Fitting a minibinder to a DUF4286 protein

How does a small protein hold on to a surface that is part greasy, part polar and rimmed with both kinds of charge? That is the problem posed by this DUF4286 domain-containing protein from Flavobacteriales, where the site spans several strands and the loops and helix beside them.

The target sequence: MFIHNITTNVDESVVNDWLDWMHQTQIPAIMETGKFLSVKLCEVLVKEDLGGVTFAVQLTAETKEKLSSYLTDHSYKFKEAEMKLFNGKFGTFTTELKVISEYNH

The starting binder, 89 residues long: QVLYRLLNLSIKYGEDDYVEIEEVEEDRENNKIIIKFKKPVHSVSESFRKFIKRLIRIALQQFLGITNVDVEFDEDGNLIVRIKDEDEQ

The predicted pose of the binder on its target:
């Protein structure tokens, strides 16, 4: 399994609007691509006051091929949608992860 | 060596405000990390430079657990990260 991890710092003035939009529109539309098994939306617990609120959106794909297909064919429109609504109020960076193991109790 | 060379870190702020990390150098003698971007950032807005610094601080904390740093641009548009010595506080 593979995780597309999107870390976004959101200006405090728009955090509630960004979360509402993520829950109601963006995440459902990402899941409709059929490329991901699940999504986790997390707040990153930063240790110092850096301004804004930092989130991690972790998109879990079953295969590298599904993740690559998403990045090539779909990701640009979701980036554009965020820019349309929140331009100048957020910054983002991404990391790609391969799941080596997962343990549950 | 600093493992940030393997990260595809892209920082996006506005439609045309985008940077990618080209190289990360570690200068252990001076307790600093030098982050070089594929394009110089000297012509971008102050708001974008502020977000670059913020996101780099978050990435350093998240990936290396480094929190006590000064982050400033140099004359060439590189980002200089200086790790503060706790004994100097």
């Amino acid at each position: 399994m593979f995780i597309h991890n999107i870390t976004t710092n959101v200006d405090e003035s728009v955090v509630n609007d960004w979360l509402d939009w993520m829950h109601q529109t963006q995440i459902p539309a990402i899941m409709e691509t059929g490329k991901f098994l699940s999504v986790k939306l997390c707040e990153v617990l930063v240790k110092e006051d850096l301004g804004g609120v930092t989130f991690a959106v972790q998109l879990t794909a079953e295969t590298k091929e599904k993740l690559s297909s998403y990045l090539t064919d779909h990701s640009y429109k979701f980036k554009e949608a965020e820019m349309k609504l929140f331009n100048g109020k957020f910054g983002t960076f991404t990391t790609e992860l391969k799941v080596i193991s997962e343990y549950n109790h | 060596q600093v493992l940030y060379r393997l990260l595809n870190l892209s920082i996006k702020y506005g439609e045309d405000d985008y940077v990618e990390i080209e190289e990360v150098e570690e200068d252990r003698e001076n307790n600093k990390i030098i982050i070089k971007f594929k394009k110089p950032v000297h012509s971008v807005s102050e708001s974008f430079r502020k977000f670059i610094k913020r996101l780099i601080r978050i990435a350093l904390q998240q990936f290396l657990g480094i929190t006590n740093v000064d982050v400033e641009f140099d004359e060439d548009g590189n980002l200089i990260v200086r790790i503060k010595d706790e004994d100097e506080q």

Every structure and every change in binding here is a computer prediction, not a measurement. Each step edits the baseline, meaning the best design so far, and is compared with it.

The binder starts with its second helix lying across the target, from Phe90 and Phe93 to the loop holding Lys47 and Leu50. Its first strand runs alongside, near the target's Thr92.

S10K changes a serine in that strand which only grazes the target's Thr92, Phe93 and Thr94. Which way does predicted affinity move? Upward, by a lot, and this becomes the baseline. Lys10 itself still only brushes Thr92 and Phe93. Elsewhere, the binder's Phe51 gains the target's Lys89, while its Arg54 stops packing against the target's Leu50. These small shifts don't explain so large a gain.

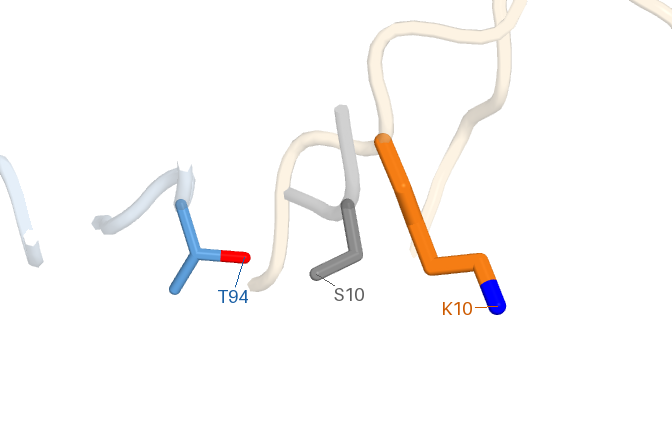
S10K near the target's Thr94, with the old side chain gray, the new one orange and target residues blue. Each close-up shows one of several predicted models, with close polar atoms joined by dashes; a bond that most other predictions lack is treated as absent in the text.

R54Y and Q61H come together in the second helix. Arg54 hydrogen-bonds to the target's Asn9 and Leu50 backbone, pairs with Asp11 and rests on Gly51. Gln61 lies against the target's Val46 and Lys47, bonding to the latter's backbone. Is this a predicted gain, a loss or neutral? A large loss, so the baseline stands. The variant has no reliable placement on the target. Rigid rings may be unable to reproduce the bonds of two flexible polar side chains, though either edit could be responsible.

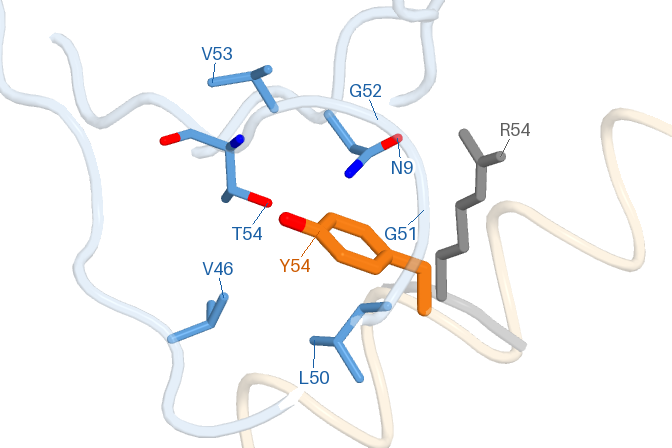
R54Y, laid onto the earlier design's pose, near the target's Asn9, Leu50 and Gly51.

K50R swaps a helix lysine that forms a salt bridge with the target's Asp11. Where would you expect affinity to shift? Downward; it is predicted to drop sharply, and Lys50 stays. Arginine keeps the charge but finds no lasting contact, and the binder's Phe51 and Ile58 each lose a partner. Its broader tip probably fits this spot less well than lysine's compact amine.

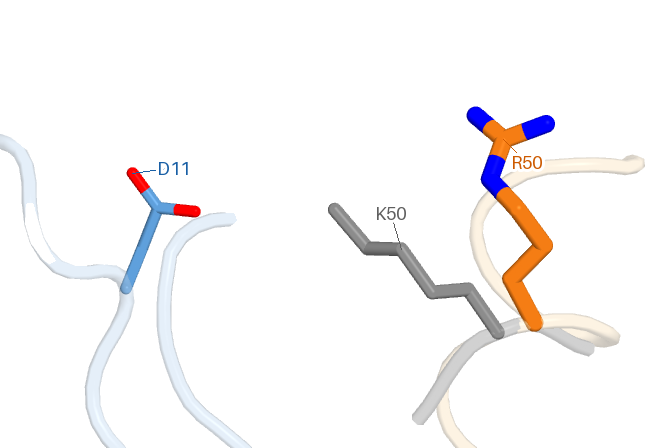
K50R beside the target's Asp11.

K12E reverses a charge in the first strand. Lys12 makes a backbone hydrogen bond with the target's Thr92 and sits close to its Lys79. Which direction does modelled affinity take? Upward, clearly, giving a new baseline. Glu12 keeps the backbone bond and forms a salt bridge with Lys79. Ending the repulsion between two lysines is a likely benefit, although this step can't separate that from the new attraction.

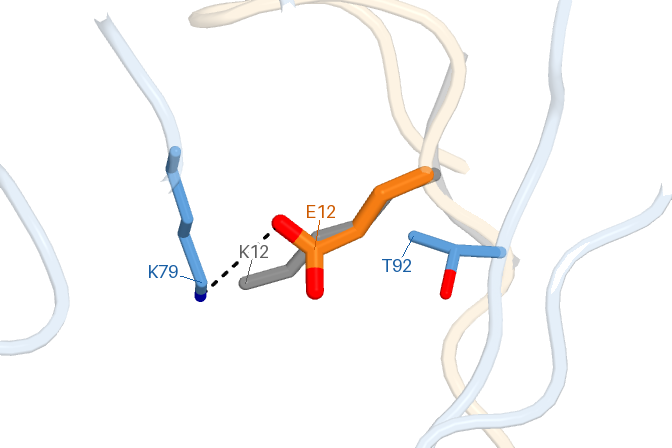
K12E with the target's Lys79 and Thr92.

I58M and F63L alter two hydrophobic helix residues. Ile58 touches the target's Leu50, Thr54 and Phe93, and Phe63 sits against Phe93 and Thr95. Gain, loss or neutral for predicted binding? A heavy loss, and neither edit is kept. Met58 reaches the target's Val44 and Val46 but leaves Phe93, Leu63 makes no stable contact, and the binder's Ala59 also comes off Phe93. Uncovering that ring is the likely cost, though the blame can't be divided between the edits.

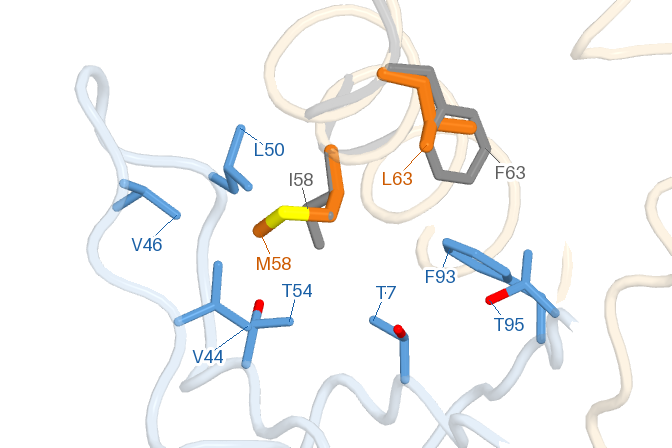
I58M and F63L around the target's Val44, Val46, Phe93 and Thr95.

A59P replaces the small helix residue that rests on the target's Phe93. What shift in affinity would you predict? Downward; a clear drop is computed, and alanine stays. Proline still touches Phe93, and a few contacts appear elsewhere, but the binder's Gln61 and Gln62 lose their packing on the target's Val44, Val46 and Lys47. Proline lacks the backbone NH a helix uses, so it may distort this stretch.

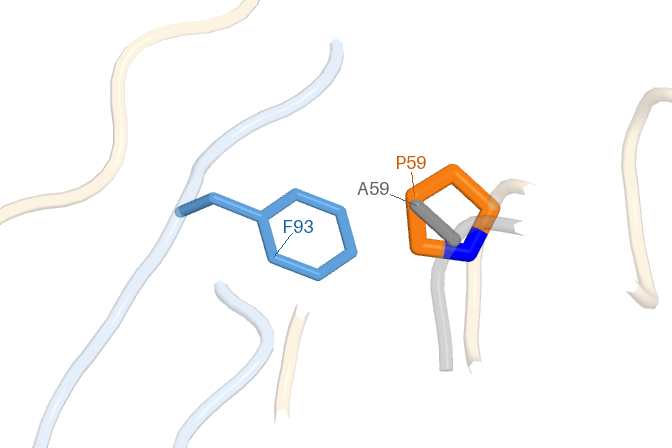
A59P against the target's Phe93.

F51Y adds a hydroxyl to a helix ring nestled against the target's Asn9, Lys89, Phe90 and Gly91. Which way does predicted affinity go? Nowhere much, so the baseline holds. Tyrosine keeps the packing and bonds to the backbone of the target's Asp11 and Lys89, while the binder's Arg54 loses its salt bridge with Asp11. The new bonds may only repay the cost of taking the hydroxyl out of water.

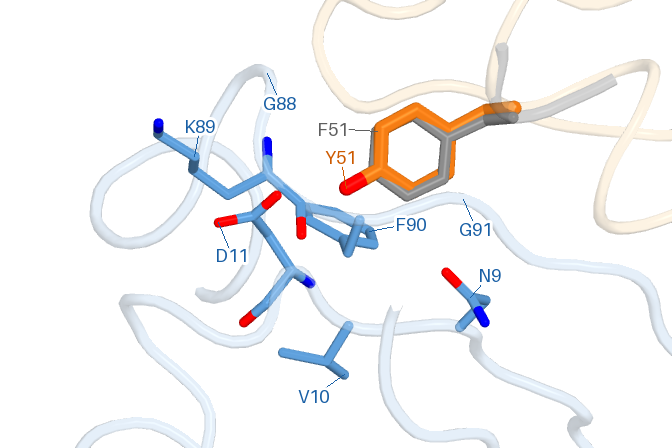
F51Y among the target's Asn9, Asp11, Lys89, Phe90 and Gly91.

R57K changes a helix arginine that pairs with the target's Glu48 and leans on Leu50. Would you call it a gain, a loss or neutral? Neutral in the prediction, and it isn't adopted. Lysine keeps the Leu50 contact without the salt bridge, which suggests that this charge pair contributes little.

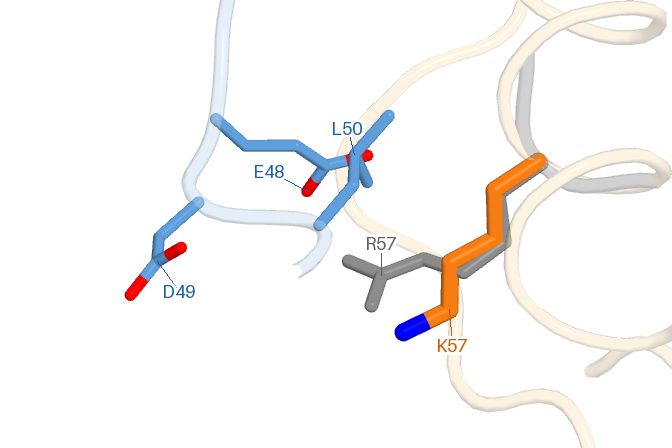
R57K near the target's Glu48 and Leu50.

Y13G and R57N remove a loop tyrosine lying on the target's Gly88 and that same arginine, with its Glu48 and Leu50 contacts. Where should affinity head? Upward; it is predicted to rise clearly, and both edits enter the baseline. Gly13 only skims the target around Gly88, and Asn57 still meets Leu50. The binder's Arg54 and Leu55 gain packing on the target's Leu50 and Asn9 respectively, though other contacts fade, including Arg54's salt bridge. Less bulk may let the binder settle differently, but neither edit can claim the credit alone.

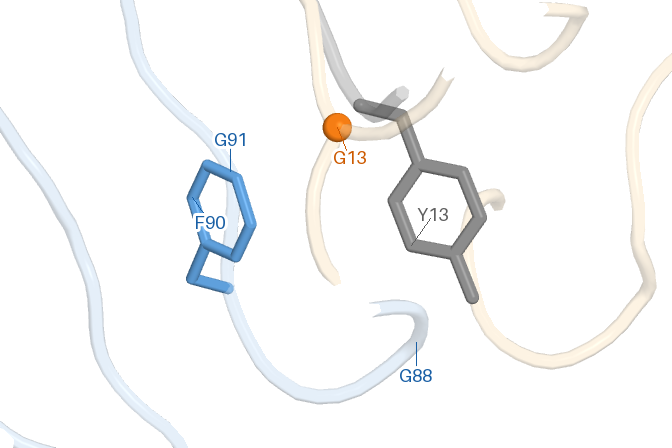
Y13G beside the target's Gly88, Phe90 and Gly91.

G13Y restores the tyrosine where glycine skims the target, while I58Q makes a polar residue of the isoleucine touching the target's Leu50 and Thr54. In which direction does computed affinity move? Steeply downward, and the baseline is unchanged. Tyr13 returns to Gly88, and Gln58 keeps both contacts and adds a hydrogen bond to Thr54, but the binder's Arg54 lets go of Leu50. An amide may be a poor fit among greasy neighbors, though the tyrosine could share the blame.

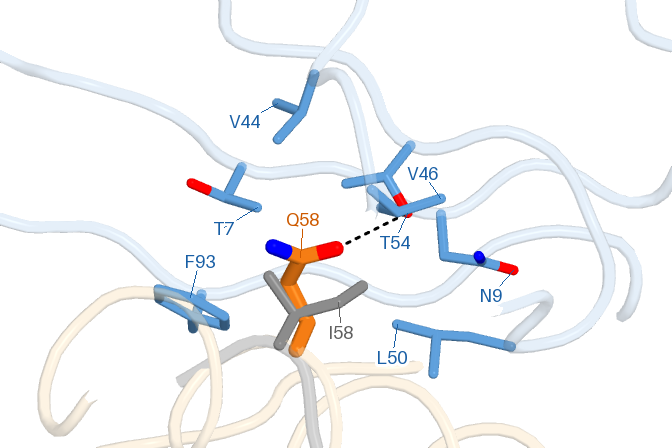
I58Q among the target's Val44, Val46, Leu50, Thr54 and Phe93.

E12G and G13N change adjacent residues: the glutamate bonded to the target's Lys79 and Thr92, and the glycine hovering near Gly88. Is the modelled result a gain, a loss or neutral? A clear loss, so both are dropped. Gly12 keeps the backbone bond without the salt bridge, and Asn13 settles on the target's Phe90. Glycine may loosen the strand, or position 13 may prefer no side chain; the pair can't tell us which.

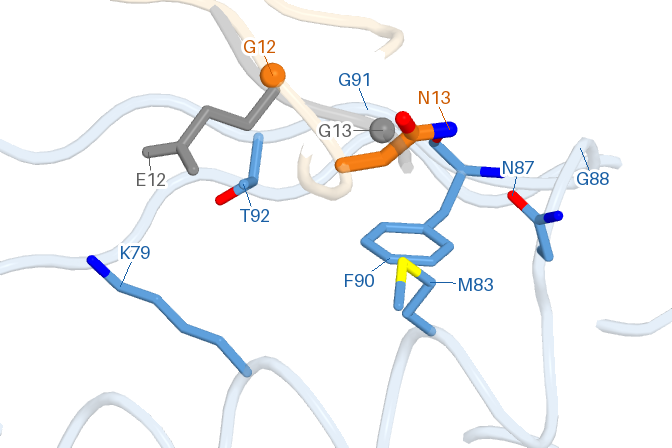
E12G and G13N near the target's Lys79, Phe90 and Thr92.

E12I changes only that glutamate, with its salt bridge to the target's Lys79 and backbone bond to Thr92. What shift do you expect? Neither direction; predicted affinity is essentially unchanged, and Glu12 stays. Isoleucine, which suits strands well, keeps only the backbone bond. The salt bridge therefore looks dispensable, and K12E probably helped mainly by removing a repulsion.

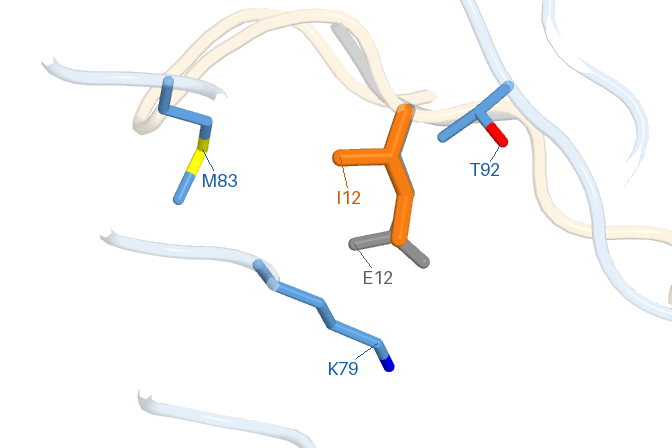
E12I near the target's Lys79, Met83 and Thr92.

F51N puts a small amide in place of the ring that touches the target's Asn9, Lys89, Phe90 and Gly91. Which way does predicted affinity move? Clearly downward, and phenylalanine stays. Asn51 hydrogen-bonds to Asn9 and still touches Phe90 and Gly91, but not Lys89. The binder's Lys50 also loses the target's Asp11, which Arg54 picks up, and its Gln61 leaves Lys47. One hydrogen bond seems a poor substitute for a broad aromatic face.

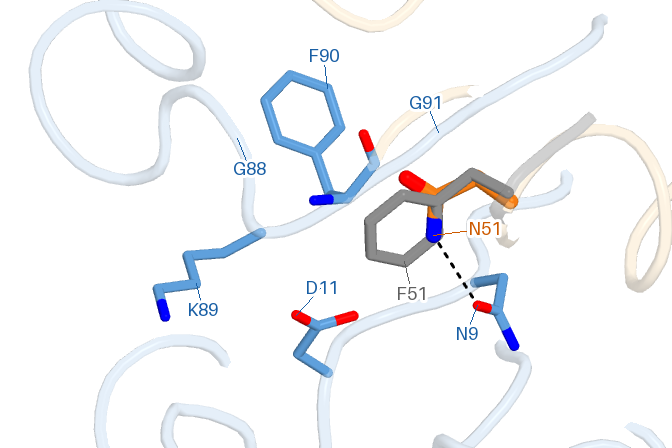
F51N among the target's Asn9, Lys89, Phe90 and Gly91.

F51Y returns on the newer baseline, where the ring still meets the target's Asn9 and Lys89 through Gly91. Gain, loss or neutral this time? Neutral, by prediction, and it is set aside. Tyrosine preserves the packing and bonds to the Lys89 backbone, so the ring appears to be what counts.

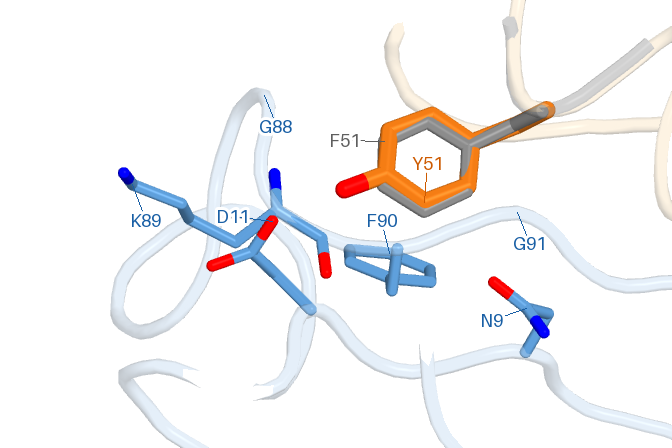
F51Y with the target's Asn9, Lys89 and Phe90.

G14S, at a loop glycine just within reach of the target's Met83 and Asn87, is paired with F51Y at the same ring. Where does affinity go? In neither direction; it is expected to hold level, as does the baseline. Ser14 is as loosely engaged as glycine, and Tyr51 repeats its bond to the Lys89 backbone. The serine apparently adds little.

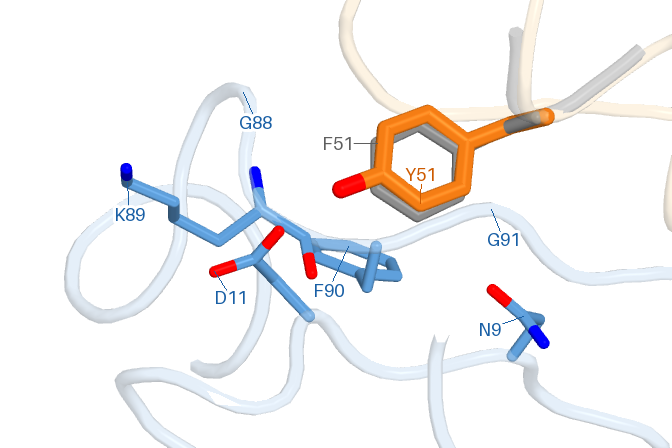
F51Y, from the variant that also carries G14S, near the target's Lys89 and Phe90.

N68H edits a loop residue whose backbone hydrogen-bonds to the target's Glu48. Which direction does computed affinity take? It stays put, and Asn68 remains. Histidine makes the same bond, presumably because that bond doesn't involve the side chain.

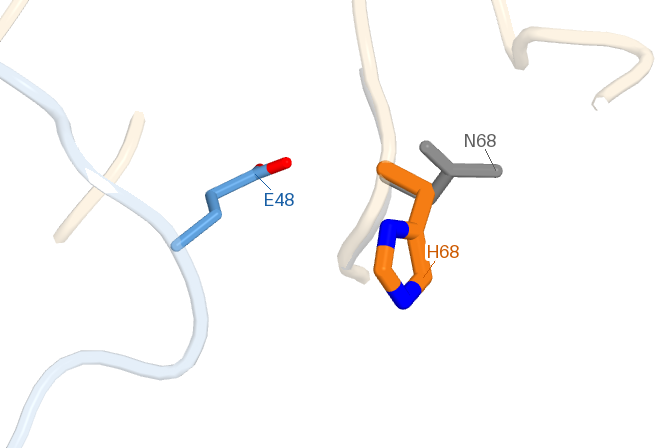
N68H beside the target's Glu48.

E26A and V71P fall in the binder's second and fourth strands, where neither original residue holds on to the target. Is the prediction a gain, a loss or neutral? Neutral, and neither is kept. The replacements make no lasting contact either, although the binder's Ile58 gains the target's Val46 and its Gln61 stops packing on Lys47. Distance from the site probably explains the tolerance, which says little about how proline affects folding.

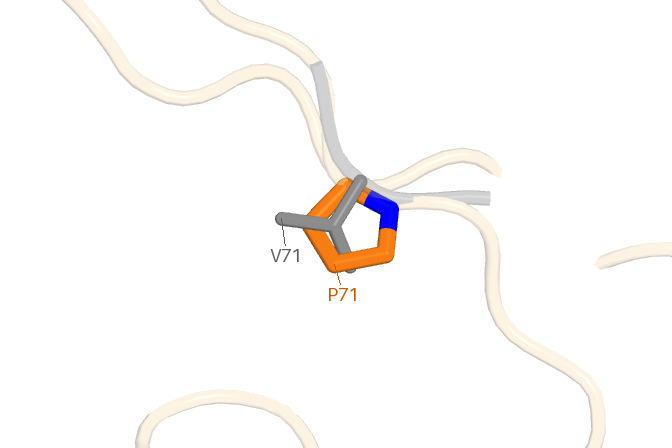
V71P, with no target residue close enough to draw.

E15D shortens a loop glutamate that grazes the target's Met83. What would you predict for affinity? No real shift is computed, so Glu15 stays. Aspartate sits more snugly against Met83, but an acid probably gains little from a methionine.

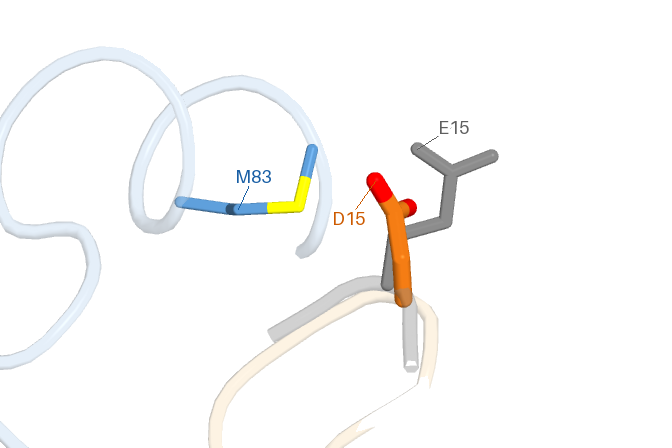
E15D next to the target's Met83.

E15D and F51Y are combined, changing the glutamate near the target's Met83 and the ring against Asn9 and Lys89 through Gly91. Which way does modelled affinity move? Nowhere, and the baseline stands. Asp15 only brushes Met83, and Tyr51 again bonds to the Lys89 backbone. The pair behaves as each edit does alone.

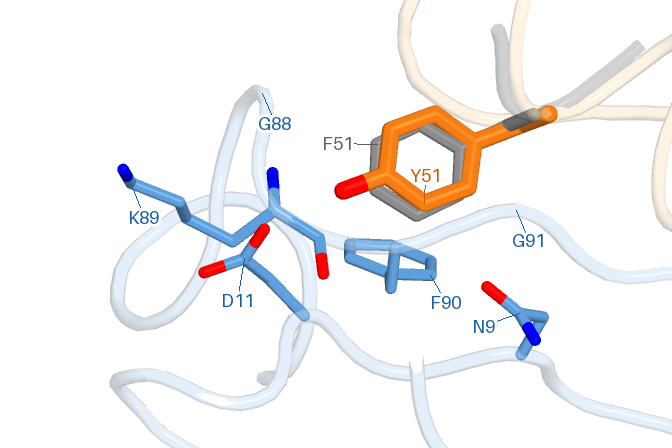
F51Y, from the variant that also carries E15D, near the target's Asn9, Lys89 and Gly91.

The best design overall carries S10K, K12E, Y13G and R57N. It is predicted to bind far better than the starting design, with a confidently modelled interface.

Its sequence: QVLYRLLNLKIEGGEDDYVEIEEVEEDRENNKIIIKFKKPVHSVSESFRKFIKRLINIALQQFLGITNVDVEFDEDGNLIVRIKDEDEQ

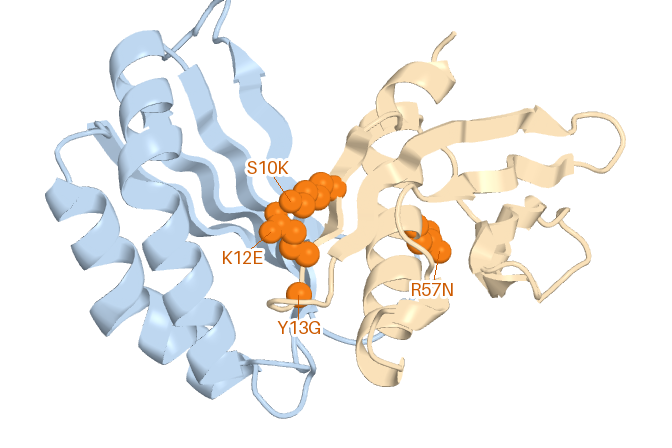
The final complex, with the target pale blue, the binder pale orange and side chains that differ from the start as orange spheres.

For this target, the predictions favor an intact helix with well-fitted nonpolar side chains. Binder position 51 wants an aromatic ring, phenylalanine or tyrosine, against the target's Lys89 through Gly91. The binder's Leu9, Leu55, Ala59 and Phe63 cover the target's Phe93, and its Ile58 meets Leu50 and Thr54. Around these, the predictions favor lysine at 50 for the target's Asp11, and keeping Arg54 and Gln61 for their hydrogen bonds to the target's Asn9, Leu50 and Lys47. The evidence for positions 54, 58, 61 and 63 comes only from paired edits.

Along the binder's first strand, they favor lysine at 10, for unclear reasons, and glutamate or isoleucine at 12, with its backbone bonded to the target's Thr92. Gly13 and Asn57 are favored as a pair. The things to avoid are a positive charge facing the target's Lys79, proline at 59, arginine at 50, and trading hydrophobic packing for an extra hydrogen bond.